# Designing a minibinder against a UspA domain

A lone tyrosine, the only aromatic residue in the site, sat on a target helix near an exposed strand and an N-terminal segment rich in aspartate. The target was a UspA (universal stress protein A) domain protein from Halobacteria, and the binder had 69 residues.

Target sequence: MTDLLQRTLVPVKNSDDAIATCTALADYLDGDTKLVAILHVAEQTEGYMDHASPEALRERANELFALCGKQLDESLPVRTELRFGTDVVEEIAEAAVELDVDAIVFRPCSERRLTDLLSGDAERRLLRNAPCPVVTLSDDGGVSEVSA

Starting binder: RRRRRRRRRREFREALRELAEALRAKGIKNPQIVISPSEPPRVEDLPGILVIYIKDYESLRAIVELFRQ

Predicted starting complex, target first:
């Protein structure tokens, strides 16, 4: 039997992702949850690489992980993972295989992203090459903001 | 409160499991599943990707039945 949310990989790019994705996901998880792997990929790009030390990048990642943790029940088996790389899609896919997840969980970034999931080159690459299903969750987890 | 919403989400999660089983039985490996209250429920067969839009429990059940045929 396949349970898409038993072992999940949750990539988070920024504070908005961390809060929205983990808030939405928290209501779906229970005692049968085996893994919630929160992943942040620190991109190694020319545009900013001179400025951020590994320690600074880790500190930023830890802030994102703390935001995720605030949305999730303490009893859940949360693992945090910081990776460094030049290709976020490859890092996400590799982590999904290494951690043997059942699904990669994303939040829709904007209303346009819900309809343009295939328009972003990186997102399209992930969807075509993912080693497991990709699940996107809406921000409608109760009385949360409805559309801002 | 949250306990009522959690019970509904647990039922929703169980139906997602049924969907995953039905998709696998049809040989569909890596679908894109979009859970959104603002999108009309539907199945889109895009180049190389099957995208399934789910709005609520009722639409999820209907989609599960679609793939069980």
């Amino acid at each position: 039997m396949t349970d898409l949310l038993q072992r999940t990989l949750v990539p988070v790019k920024n504070s908005d992702d961390a809060i929205a994705t983990c808030t939405a996901l928290a209501d779906y998880l229970d005692g049968d949850t085996k893994l919630v792997a929160i992943l942040h990929v620190a991109e190694q790009t020319e545009g900013y690489m001179d400025h951020a030390s590994p320690e600074a990048l880790r500190e930023r990642a830890n802030e994102l992980f703390a935001l995720c943790g605030k949305q999730l029940d303490e009893s859940l088996p949360v693992r945090t993972e910081l990776r460094f790389g030049t290709d976020v899609v490859e890092e996400i896919a590799e982590a999904a295989v290494e951690l043997d997840v059942d699904a990669i969980v994303f939040r829709p970034c904007s209303e346009r992203r819900l309809t343009d999931l295939l328009s972003g080159d990186a997102e399209r690459r992930l969807l075509r090459n993912a080693p497991c299903p990709v699940v996107t969750l809406s921000d409608d987890g109760g009385v949360s903001e409805v559309s801002a | 409160r949250r306990r009522r919403r959690r019970r509904r989400r647990r039922e929703f999660r169980e139906a997602l499991r049924e969907l995953a089983e039905a998709l696998r039985a049809k040989g569909i490996k890596n679908p894109q599943i979009v859970i959104s209250p603002s999108e009309p429920p539907r199945v889109e067969d895009l180049p190389g990707i099957l995208v399934i839009y789910i709005k609520d429990y009722e639409s999820l059940r209907a989609i599960v039945e679609l793939f069980r045929q």

All structures and outcomes here were computed, with changes in binding judged by how a prediction model scored the interface and never by experiment.

The binder's first helix lay against target Tyr28, Asp27 and the N-terminal segment. Its first strand paired with the target strand running from Val134 to Thr136, while its third strand touched target Leu127 and Arg128. Each trial mutated the best binder so far, called the template.

## The paired strands and the helix beside them

Trial 1 combined Arg5→Lys, Asn30→Tyr and Glu39→Ser, and was predicted to be harmless, with no real gain. Lys5 lost the arginine's salt bridge to target Asp27. At the start of the binder's first strand, Tyr30 traded hydrogen bonds to the backbone of target Ala130 and Cys132 for a bond to Pro131, packing against Pro131 and Cys132. Loop position 39 made no lasting contact either way. The Asp27 bridge thus seemed dispensable here, and the template stayed unchanged.

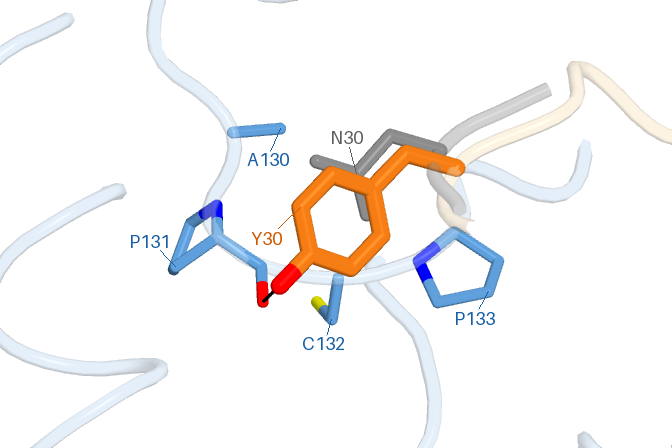
Binder Asn30→Tyr near target Ala130 to Pro133, with the old side chain gray, the new one orange and target residues blue. In every panel, a dashed line is a polar contact in that particular model; a bond that most other predictions lack is treated as absent in the text.

In trial 2, Arg10→Tyr with Ile33→Glu was far inferior by the score. Helix residue Arg10 had no steady partner, but Ile33 had anchored the strand through backbone hydrogen bonds to target Val134 and Thr136. The variant could not be placed with confidence. Glutamate is charged and favors strands less than isoleucine does, so it may have undermined the pairing, although its effect was not isolated.

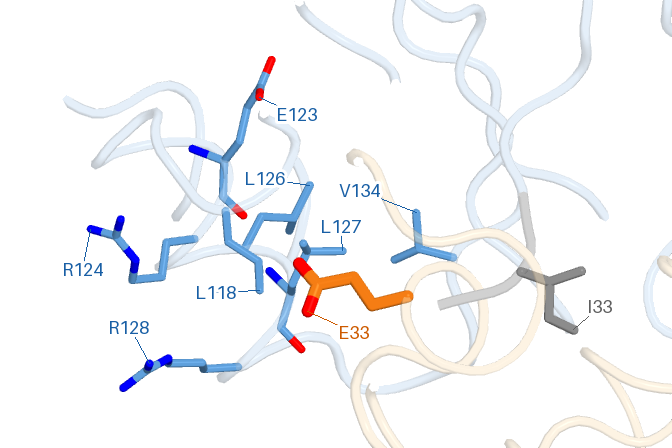
Binder Ile33→Glu, laid onto the earlier pose, near target Glu123, Arg124, Leu127 and Val134.

Trial 3 introduced Ala20→Val, Pro31→Ile and Val34→Lys, which together were predicted to be harmful. In the template, helix residue Ala20 rested on target Thr2 and Leu4. On the strand, Pro31 lay against target Pro133 and bonded to the backbone of Val134, while Val34 grazed Leu114 and Thr136. No reliable pose emerged, but a lysine's charge beside a target leucine was one plausible cost.

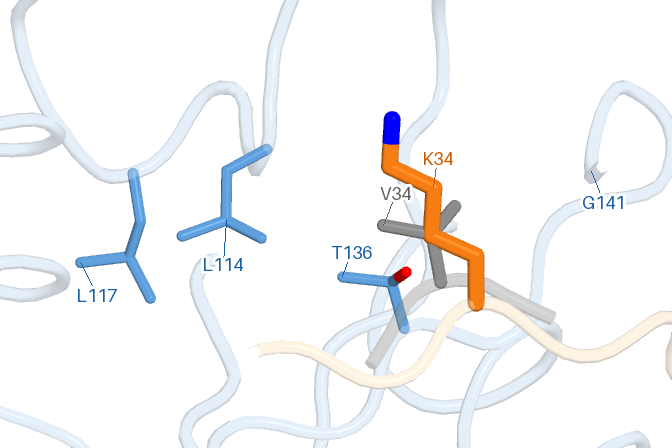
Binder Val34→Lys near target Leu114, Leu117 and Thr136.

Arg8→Met, Arg9→Ala and Pro31→Ile, in trial 4, gave a design that was superior by the score. Helix position 8 had no steady contact before or after, and Ala9 only brushed target Asp27 and Tyr28, where the arginine had packed against Asp27. Ile31 kept the backbone bond to target Val134 but left Pro133. The pose shifted, and binder Gln32 gained a hydrogen bond to target Glu123. Replacing proline may have made a more regular strand, though the credit could not be divided. All three mutations entered the template.

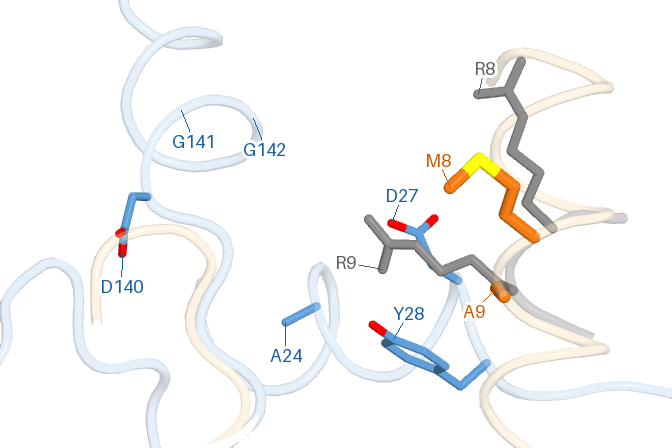
Binder Arg9→Ala and Arg8→Met near target Asp27, Tyr28 and Asp140 to Gly142.

Trial 5, Arg10→Asn with Asn30→Gln, proved inferior by the score. Both binder residues at position 10 only skimmed target Asp30. Gln30 settled against target Arg128, which the asparagine had merely brushed, while binder Gln32 lost its bond to Glu123. These modest changes did not clearly explain the decline.

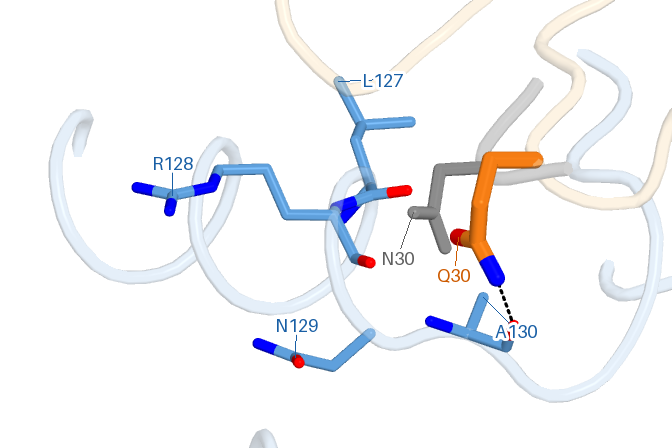
Binder Asn30→Gln near target Leu127 to Ala130.

## The acidic patch and the flanks of the site

Trial 6 paired Arg13→Tyr with Ile35→Leu and was predicted to be very harmful. Arg13 had been a hub on the binder's helix, forming salt bridges with target Asp3 and Asp30 and hydrogen bonds with Thr33 and the backbone of Leu5 and Tyr28. Strand residue Ile35 had bonded to the backbone of target Thr136 and Ser138 and packed against Leu137. The variant's placement was uncertain. A neutral tyrosine could not replace those salt bridges, but the leucine may also have contributed.

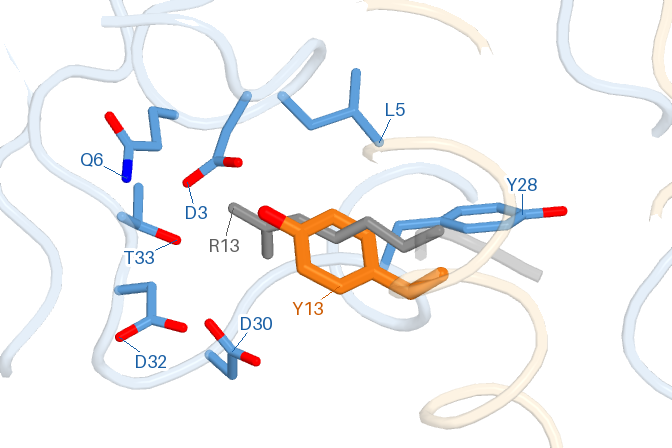
Binder Arg13→Tyr near target Asp3, Leu5, Tyr28, Asp30 and Thr33.

With Arg5→Phe and Ile49→Thr, trial 7 was inferior by the score. Phe5 lay against target Asp27 without a charge to pair with it. On the binder's third strand, Thr49 still touched target Leu127 but no longer Arg128, and binder Gln32 lost its bond to Glu123. Since trial 1 had tolerated losing the Asp27 bridge, the cost may have come from setting an aromatic ring beside an acid, or a polar threonine against a leucine.

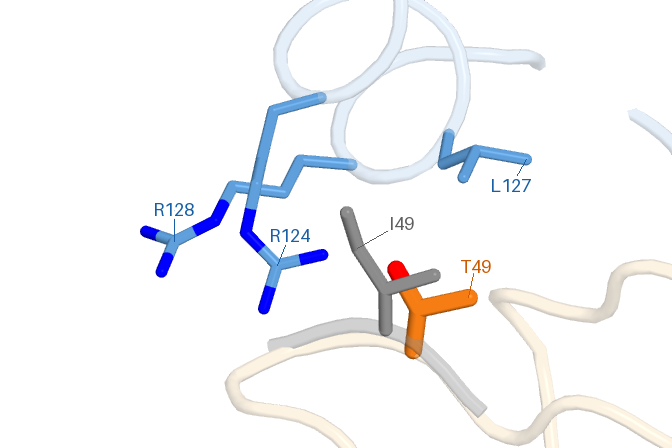
Binder Ile49→Thr near target Arg124, Leu127 and Arg128.

The mutations of trial 8, Arg17→Glu, Ala20→Glu and Glu39→Lys, left the design far inferior by the score. Binder Arg17 had lain along target Thr2 and Asp3, forming a salt bridge with the latter. Ala20 had grazed target Leu4, and Glu39 had no steady partner. The model found no dependable arrangement. Repulsion from Asp3 and an acid beside the nonpolar Leu4 were both likely penalties.

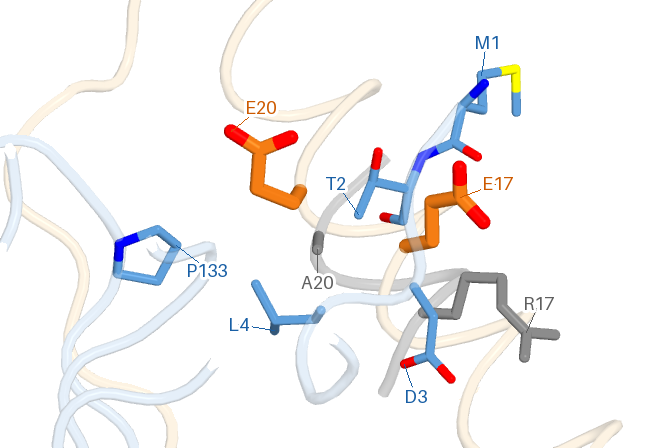
Binder Arg17→Glu and Ala20→Glu near target Met1 to Leu4 and Pro133.

Trial 9 made Arg17→Asn and Asn30→Met, and the predicted harm was large. Asn17 hydrogen-bonded to target Asp3 and the backbone of Leu4, but the salt bridge was gone. Met30 packed against target Leu127 and Val134, and the strand slipped by two residues: binder Lys29 now paired with Val134, and Ile31 with Thr136. New contacts apparently could not make up for the lost charge, the altered register, or both.

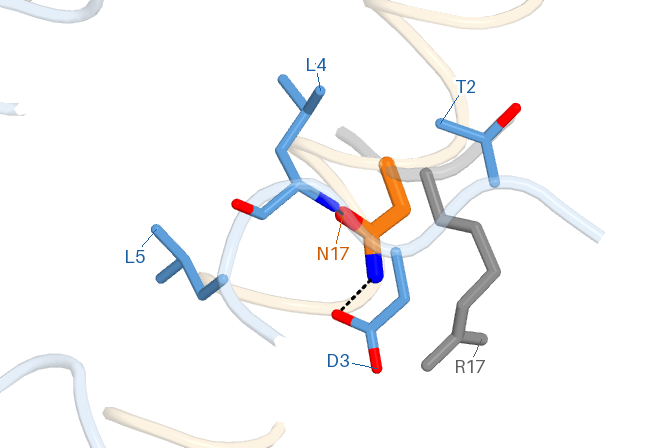
Binder Arg17→Asn near target Thr2 to Leu5.

In trial 10, Pro37→Gln and Gly48→Trp were predicted to be strongly harmful. Both lay in binder loops, where Pro37 had lightly touched target Ser138 and Asp140 and Gly48 had no lasting contact. The variant had no trustworthy pose, and such sparse contacts could not account for that. Proline and glycine often shape turns, so the binder's own fold may have suffered.

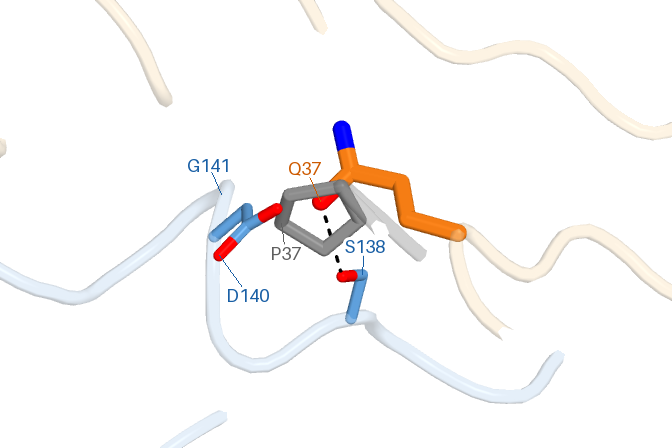
Binder Pro37→Gln near target Ser138, Asp140 and Gly141.

## The nonpolar surfaces and the target's two ends

Trial 11 brought Gln32→Leu and Ile54→Val, a pair predicted to be helpful. Leu32 gave up the glutamine's hydrogen bond to target Glu123 and packed against Val134 as well as Leu127. Position 54, on the third strand, stayed clear of the target. As the pose shifted, binder Arg10 gained a salt bridge to target Asp32 and Arg17 reached Leu4, while Arg13 exchanged its bonds to Leu5 and Thr33 for a backbone bond to Leu4. Leucine probably suited this greasy patch better than an amide, though it was not tested alone. Both mutations were carried forward.

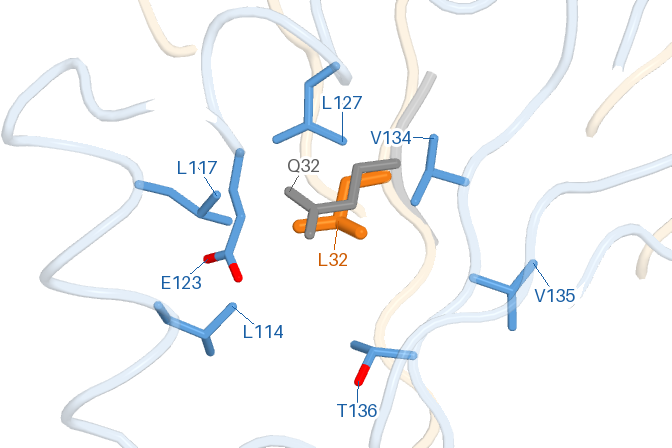
Binder Gln32→Leu near target Leu114, Leu117, Glu123, Leu127 and Val134.

Glu14→Arg with Ala20→Val, in trial 12, was superior by the score. Glu14 had hovered near target Thr2 and Asp3, whereas Arg14 packed against Met1 and removed a negative charge from an acidic neighborhood. Val20 rested on target Leu4 and Pro133, which alanine had only grazed. Both changes plausibly helped, despite binder Ile35 losing contact with target Val135 and its backbone bond to Ser138, and both joined the template. With Val20 and Ile31 now accepted, Val34→Lys became the main suspect in trial 3.

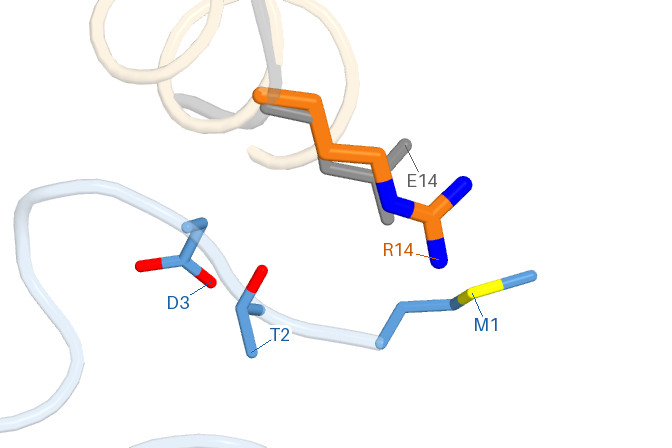
Binder Glu14→Arg near target Met1, Thr2 and Asp3.

Trial 13 combined Ser38→Asn, Tyr57→Ala and Ser59→Asp, and came out inferior by the score. Loop residue Asn38 just reached target Asp140. On the binder's second helix, Ala57 lost the tyrosine's faint contact with target Gly142, and position 59 touched nothing steadily. The pose moved, separating binder Phe12 from target Val143 and Arg13 from Asp32, so the harm may have been indirect.

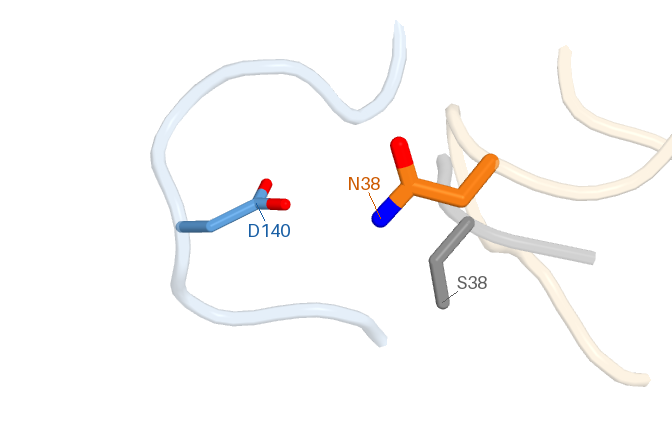
Binder Ser38→Asn near target Asp140.

For trial 14, Ser36→Asp and Ile49→Val were predicted to be harmless but no better. Strand residue Asp36 brushed target Cys109, as serine had, and also Ser138. The shorter Val49 only skimmed target Leu127 and left Arg128, while binder Leu32 gained Leu114 and Ile35 regained its bond to Ser138. Close packing at position 49 therefore seemed optional. The template was retained.

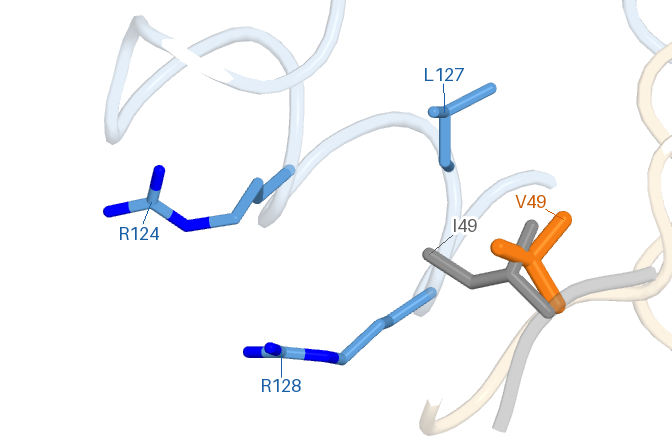
Binder Ile49→Val near target Arg124, Leu127 and Arg128.

Trial 15, Leu32→Met with Ile35→Leu, was far inferior by the score. Met32 kept target Leu127 and gained Thr136, but lost Leu117 and Val134. Leu35 retained target Tyr28 and Leu137, adding Val135 and a backbone bond to Ser138. Meanwhile the binder's helix lost Val143 and the bridges from Arg5 to Asp27 and Arg13 to Asp32. Ile35→Leu had also featured in trial 6, hinting that this strand position preferred β-branching, although neither trial isolated it.

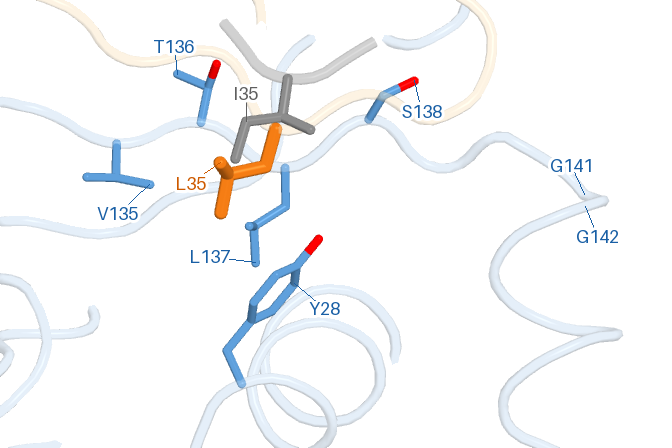
Binder Ile35→Leu near target Tyr28 and Val135 to Ser138.

In trial 16, Phe12→Leu, Ser38→Asn and Ser59→Asp were predicted to be harmful. Phe12 had packed against target Tyr28 and Val143, and the smaller leucine held neither. Asn38 again grazed target Asp140, Asp59 had no partner, and binder Arg14 replaced Arg13 in bridging to target Asp32. Losing the ring was a plausible cost, but both serine mutations had also accompanied the decline in trial 13.

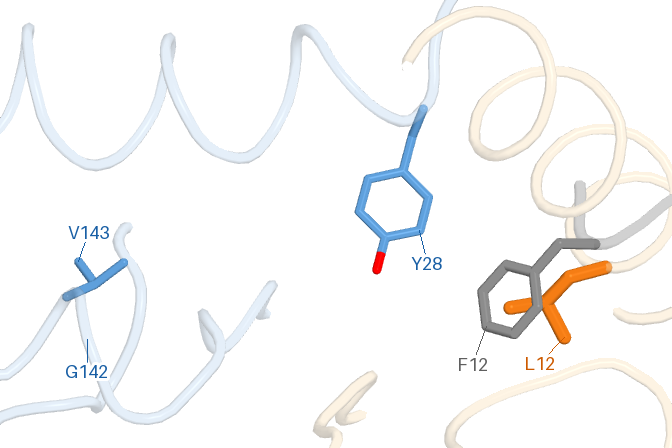
Binder Phe12→Leu near target Tyr28, Gly142 and Val143.

## The interface as a whole

The best design was the template from trial 12, carrying Arg8→Met, Arg9→Ala, Glu14→Arg, Ala20→Val, Pro31→Ile, Gln32→Leu and Ile54→Val. It was far superior to the start by the score, and its interface was predicted with confidence.

Final binder: RRRRRRRMAREFRRALRELVEALRAKGIKNILIVISPSEPPRVEDLPGILVIYVKDYESLRAIVELFRQ

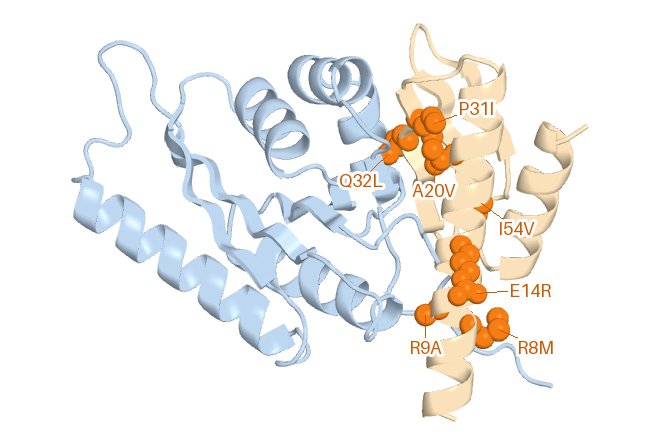
The final complex, with the target pale blue, the binder pale orange and side chains that differ from the start as orange spheres.

The predictions favored a binder strand held in register, with Ile31, Ile33 and Ile35 bonding to the backbone of target Val134 and Thr136. Its side chains were best kept nonpolar: Leu32 against target Leu117, Leu127 and Val134, Val34 against Leu114, and Ile35 against Tyr28 and Leu137.

On the binder's helix, they favored Arg13 reaching target Asp3, Asp30 and Asp32, supported by Arg10 and by Arg17, which finally bridged to Asp102. Nearby, the preferred design set an aromatic Phe12, with Met8 and Ala9, against the surface formed by target Tyr28 and Val143, and a compact Val20 against Leu4 and Pro133.

Although the mutations came in groups, the predictions argued against acids facing the target's N-terminus, neutral replacements for binder Arg13 or Arg17, charges at strand positions 33 and 34, leucine at 35, and disturbing the loop proline and glycine at 37 and 48.